User: The target is the transcriptional regulator MntR from Coprothermobacter: MVEDTAPTQREEDIIEAIYRNPHRDQGVTVSELCKALVLAKPTVSLMVKKLQEKGLVTREPYKKIFLTKQGTEKAKAILRRHEAIKEILIKSGTPEDIAELDACKMEHFLHTETLEALMNSLFDPKEKERHNKKQPI
The starting nanobody, numbered sequentially, is: QVQLVESGGGLVRTGGSLRLSCAASGSDVGFLNKKWYRQAPGLQREWIATILGSGYPYYASSVEGRFTGSRENEETVYLYLNNLEPEDTAVYYCEVYVRDEKRHYWGQGTQVTVSS

The two are predicted to dock like this:
Amino acid sequence: MVEDTAPTQREEDIIEAIYRNPHRDQGVTVSELCKALVLAKPTVSLMVKKLQEKGLVTREPYKKIFLTKQGTEKAKAILRRHEAIKEILIKSGTPEDIAELDACKMEHFLHTETLEALMNSLFDPKEKERHNKKQPI
Amino acid sequence: QVQLVESGGGLVRTGGSLRLSCAASGSDVGFLNKKWYRQAPGLQREWIATILGSGYPYYASSVEGRFTGSRENEETVYLYLNNLEPEDTAVYYCEVYVRDEKRHYWGQGTQVTVSS
């Protein structure tokens, strides 16, 4: 059963968008989020309300949106997953622009343990040697 | 906006060790992968290690087993250079890529010189 306090995929996108906003310390508006995410204002407003109920954002003063400490840590975790996934995809031969797009989608679903296992498999010197060696016959 | 400063280089004898550091500053540095490169005289810059935002390190085969990367905190990563050989003589650089700016940031580099 999913925790009631866990953000949905779209809610994670909002948290990430707030964190990436260069003026986040002064608050982010619903309009800015609508533009960043290409979402309608009623949709963004509803998700911001749910994030506030989950303790991940606050909305004051002047209707500006701020990340809480918990929201900031969640945003950083999402972004770390993004960067790790992108690295894996690029090392596997994916063009950078495609790797960026796919990492944005995949960042919501992969656990840290999976990413570490993939990194270990791709960059372990023993695994590299096995992949590079010609087999007998 | 992002600034990287490498330090810890110097002159060591063959078989010696050094600890390099990369201090990154800026509002978004804590989640970025920090990559180490080196450039020997007359050669192209060579990737040698990456330290993910989580602290997970991985290495080029040329340095695997001798170099160890670690994350001190959100801003600072280390690269421990062990069992140094003259071929490791180079300027060592730290690099991050910031996707919102589509820009690579580099430090000024720190010189490592390994004598026979």

Expert: All structures and binding effects here are predictions from modelled interfaces, not measurements.

User: What does G30E do in the nanobody's CDR1?

Expert: It is expected to hurt. G30 only grazes target R80, whereas glutamate hydrogen-bonds to target Y19 and forms a salt bridge with K76. These gains don't explain the drop, and the starting design remains the template.

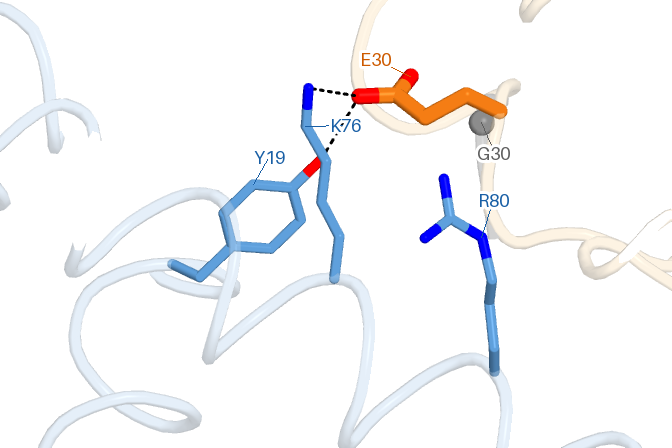
G30E near target Y19, K76 and R80, with the old side chain gray, the new one orange and target residues blue. Throughout, dashed lines are the polar contacts of just the one model drawn; some don't hold up in repeat predictions, and the text doesn't count them.

User: And Y56F+Y59H+R99K?

Expert: Computed binding falls sharply. In the template, CDR2's Y56 rests on target M119, Y59 brushes K128, and CDR3's R99 pairs with target E16 and E100. The variant cannot be placed reliably, so no single swap can be blamed.

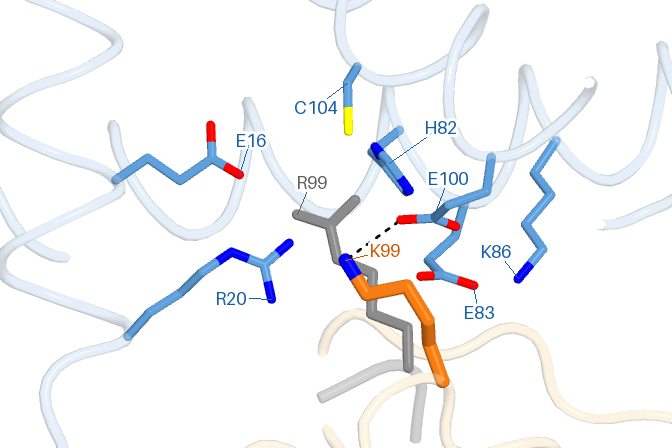
R99K near target E16, R20, H82 and E100.

User: How about F31I in CDR1?

Expert: It is predicted to be beneficial and becomes the template. Phenylalanine lies against target L79, R80 and E83; isoleucine trades E83 for K76. The binder's G30 also gains a backbone hydrogen bond to target R80, suggesting that the smaller, branched side chain lets the loop settle against this helix.

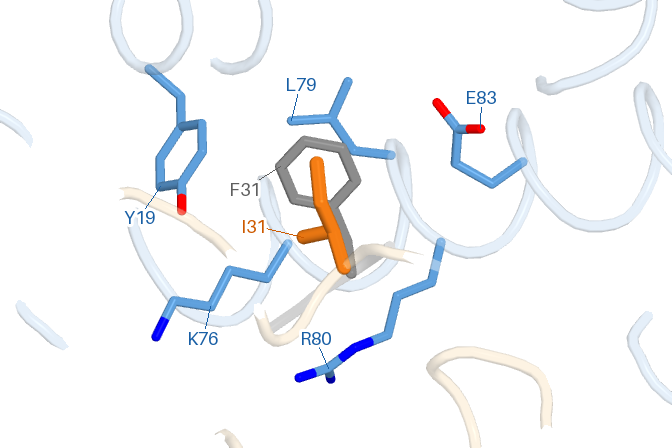
F31I beside target K76, L79, R80 and E83.

User: What happens with D28S+G30T+R99Y?

Expert: The design ranks far lower, and the pose shifts. S28 gives up aspartate's salt bridge to target R24 and hydrogen bond to Y19, while T30 loses the backbone bond to R80. Y99 lies against target D97 and E100 without arginine's charge pairing. Any of these losses could contribute.

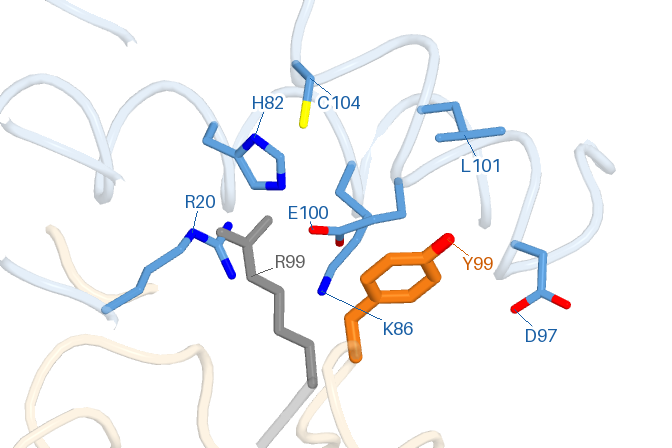
R99Y near target H82, D97 and E100.

User: And S27Y+Y56H+R99L?

Expert: The predicted effect is negative. In CDR1, Y27 turns a faint contact with target R24 into a hydrogen bond. But H56 trades tyrosine's contacts with target M119 and N120 for E116, and L99 touches target K86 and E100 with no salt bridges. Their separate effects are unresolved.

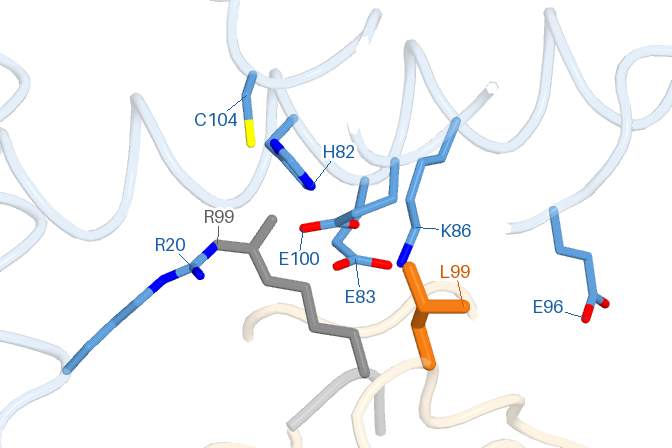
R99L near target H82, K86 and E100.

User: What about R99S alone?

Expert: It is predicted to be neutral, so the template stays. Serine replaces arginine's bonds to target E16, H82 and E100 with a hydrogen bond to K86, and binder D100 loses its salt bridge to target R20. Arginine's bonds may be offset by its closeness to the similarly charged R20.

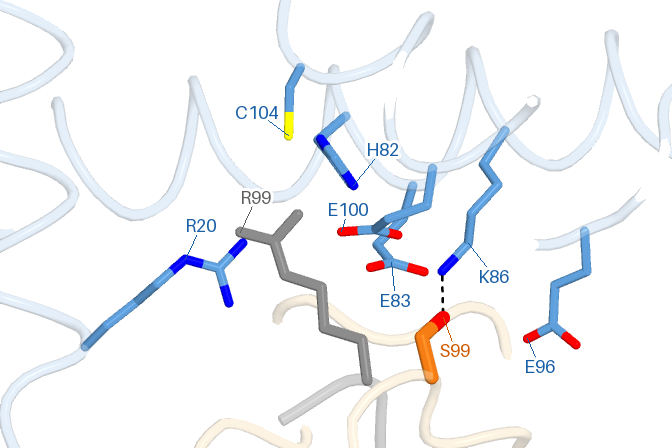
R99S near target R20, H82, K86 and E100.

User: How does K35Y+D100K fare?

Expert: It is expected to hurt badly. In CDR1, Y35 still hydrogen-bonds to target E87 but cannot supply lysine's salt bridge. In CDR3, K100 replaces an acid paired with target R20 and scarcely reaches it. The pose moves, and binder N33 loses its bond to the backbone of target E83. Both charge changes are suspects.

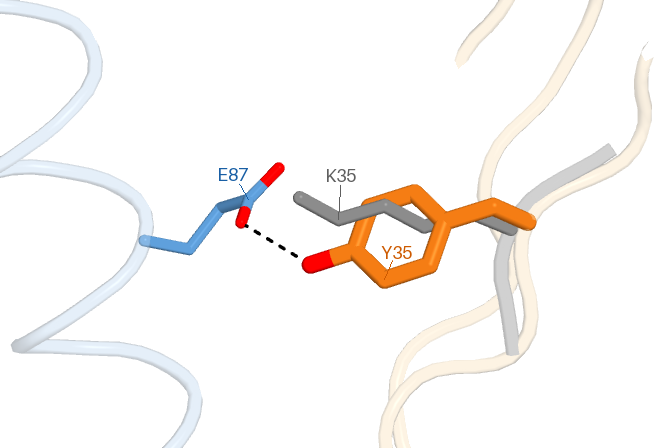
K35Y beside target E87.

User: And S27Y+L52V+Y59E?

Expert: Computed binding goes down. Y27 adds hydrogen bonds to target R24 and the backbone of Y19 and R20. In CDR2, V52 keeps leucine's contact with target A84 and also touches M119, while position 59 makes no lasting contact either way. The pose shifts and binder G30 loses its bond to target R80, which may outweigh the gains.

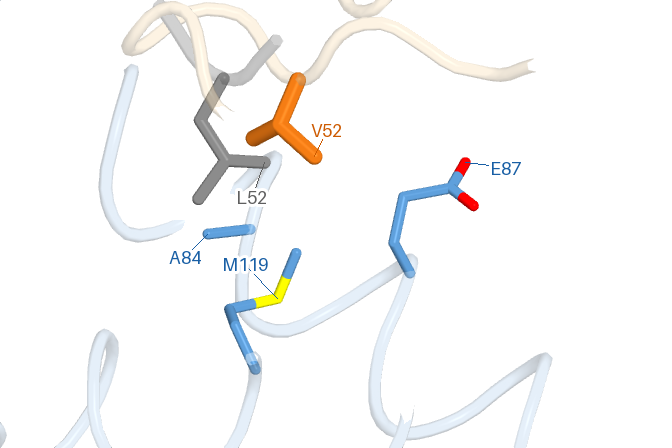
L52V near target A84, E87 and M119.

User: What does N33Q+Y58F+Y59K do?

Expert: It ranks much lower, with no dependable pose. In the template, N33 bonds to the backbone of target E83, Y58 bonds to E87 while resting on M119 and F123, and Y59 has no stable partner. Glutamine's extra length or phenylalanine's missing hydroxyl might disrupt those bonds, but neither is isolated.

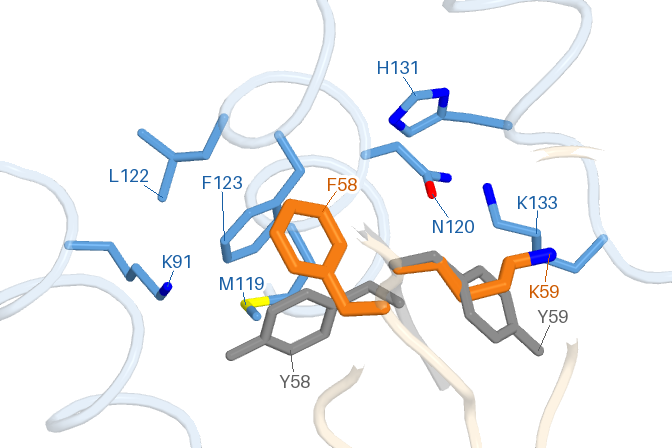
Y58F and Y59K laid onto the template's pose, near target M119, N120 and F123.

User: And G30A+I31L+N33F?

Expert: The predicted effect is strongly negative. These CDR1 positions normally hold target K76, L79, R80 and E83, and the variant has no trustworthy placement. Phenylalanine cannot make asparagine's side-chain hydrogen bond, though the other swaps may matter too.

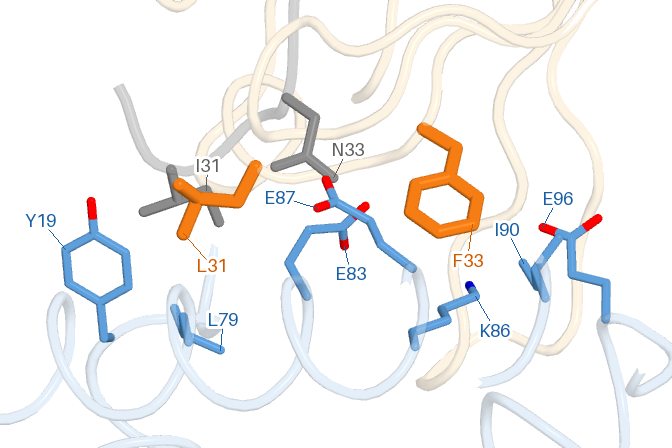
I31L and N33F near target L79, E83 and E87.

User: How about S54W+D100S?

Expert: This pair is expected to help and becomes the template. In CDR2, S54 hardly reaches target R80, whereas tryptophan spreads across R80, A84, T112, L115 and E116 and hydrogen-bonds to E116. S100 gives up the salt bridge to target R20. The broad ring looks like the source of the gain, though the pair alone cannot establish that.

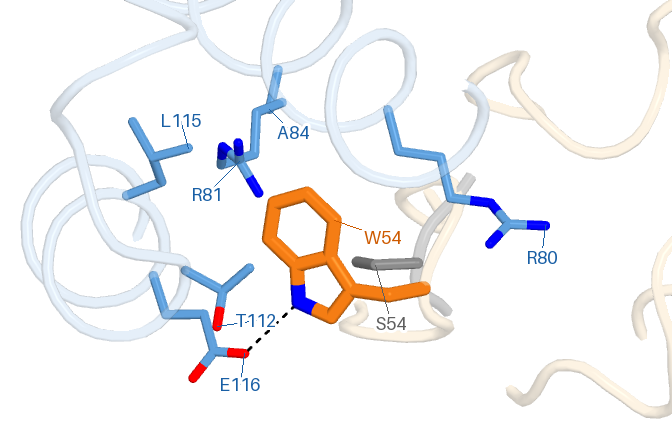
S54W among target R80, A84, T112, L115 and E116.

User: What if W54S restores the serine while S100 stays?

Expert: Computed binding drops. Tryptophan's contacts shrink to a slight touch on target R80, and binder G53 loses its backbone bond to that residue. This isolates the contribution of W54, which stays in the template.

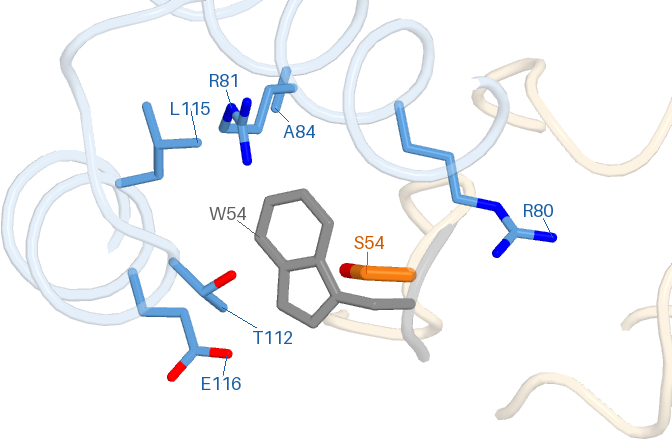
W54S near target R80, A84, L115 and E116.

User: And Y56R+Y97R+R99S?

Expert: The design ranks higher and is the new template. R56 keeps tyrosine's hydrogen bond to target N120 and adds a salt bridge with E116. In CDR3, R97 turns a hydrogen bond to target E96 into a salt bridge. S99 bonds to target K86 and E96, giving up arginine's salt bridges but also its proximity to positive R20 and K86. Better charge matching is plausible, but the credit belongs to the set.

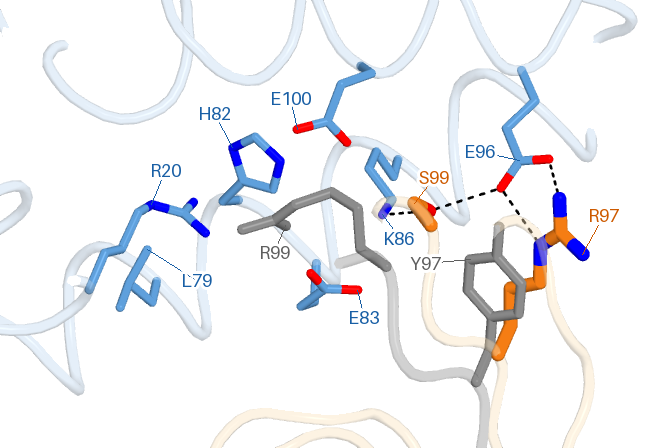
R99S and Y97R near target K86, E96 and E100.

User: What does W54T do here?

Expert: It is predicted to be deleterious. Of tryptophan's partners, threonine keeps only target R80. Binder R56 also stops resting on target E116, and Y58 loses its bond to that residue's backbone. Threonine seems too small to span the patch.

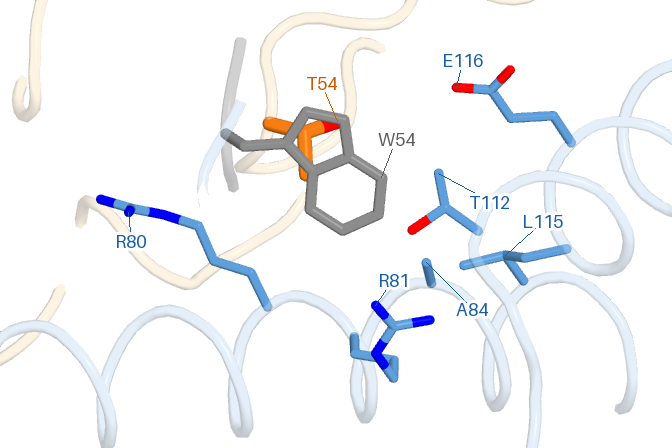
W54T near target R80, A84, L115 and E116.

User: And W54S on this template?

Expert: The predicted effect is negative. Serine just skims target R80, leaving tryptophan's other contacts unmade, and binder Y58 again loses its bond to target E116. Both small replacements point to a need for bulk.

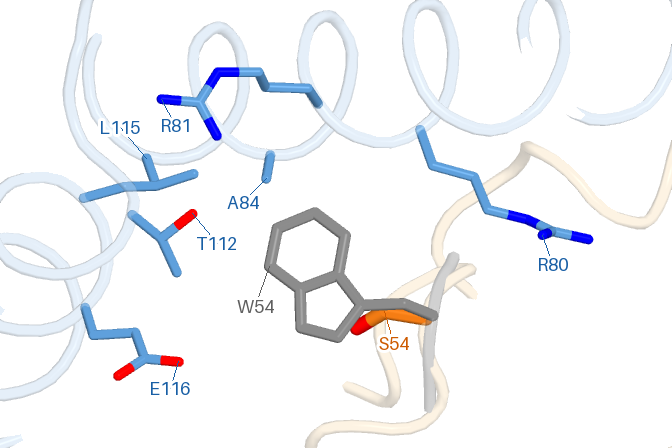
W54S beside target R80, T112, L115 and E116.

User: How does G30D+I31Y+G53D fare?

Expert: Computed binding goes down steeply, and no convincing pose emerges. In the template, both glycines bond to target R80 through their backbones, and I31 sits against K76, L79 and R80. Added bulk may crowd this area, but the swaps cannot be separated.

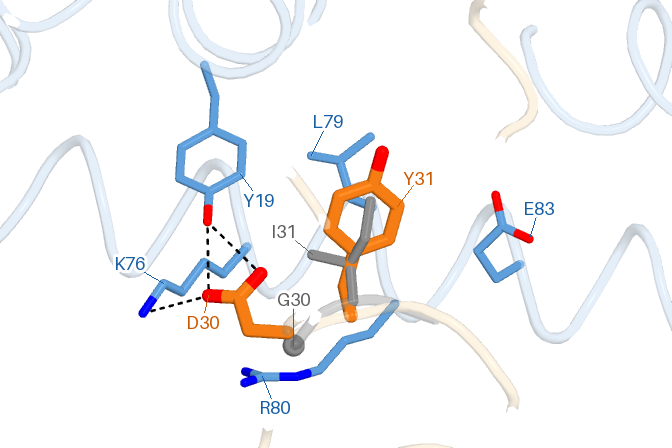
I31Y and G30D near target K76, L79 and R80.

User: Which design is best overall?

Expert: The one carrying F31I+S54W+Y56R+Y97R+R99S+D100S. Its predicted binding is far better than the start's, with moderate confidence in the interface.
Its sequence is: QVQLVESGGGLVRTGGSLRLSCAASGSDVGILNKKWYRQAPGLQREWIATILGWGRPYYASSVEGRFTGSRENEETVYLYLNNLEPEDTAVYYCEVRVSSEKRHYWGQGTQVTVSS

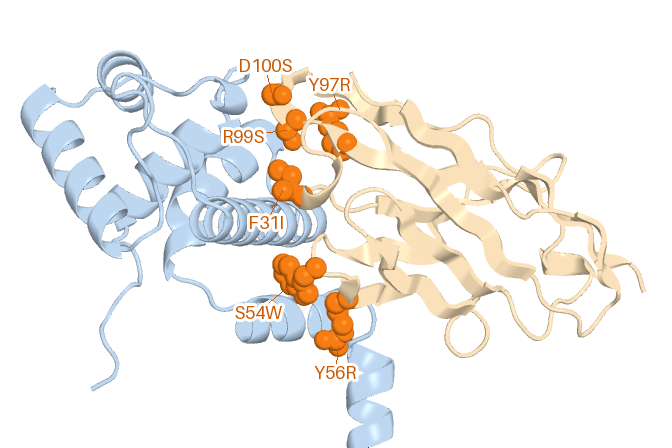
The final complex, with the target pale blue, the binder pale orange and side chains that differ from the start as orange spheres.

User: What does this target want from a binder?

Expert: The predictions favor nonpolar contact with its helices, bordered by matched charges. The clearest preferences are a large aromatic at binder position 54, covering target R80, A84, T112, L115 and E116, and isoleucine over phenylalanine at 31, against target K76, L79 and R80.

With evidence mostly from combined swaps, they also favor binder R56 and R97 facing target E116 and E96, and keeping D28 and K35 opposite target R24 and E87. Binder G30, G53 and N33 supply hydrogen bonds to target R80 and E83, while Y58 rests on target M119 and F123. A small polar residue suffices at binder 99.

They disfavor small side chains at 54, glutamate at 30, and several simultaneous changes to the binder residues around target R80 and E83. Extra contacts alone do not ensure better predicted binding.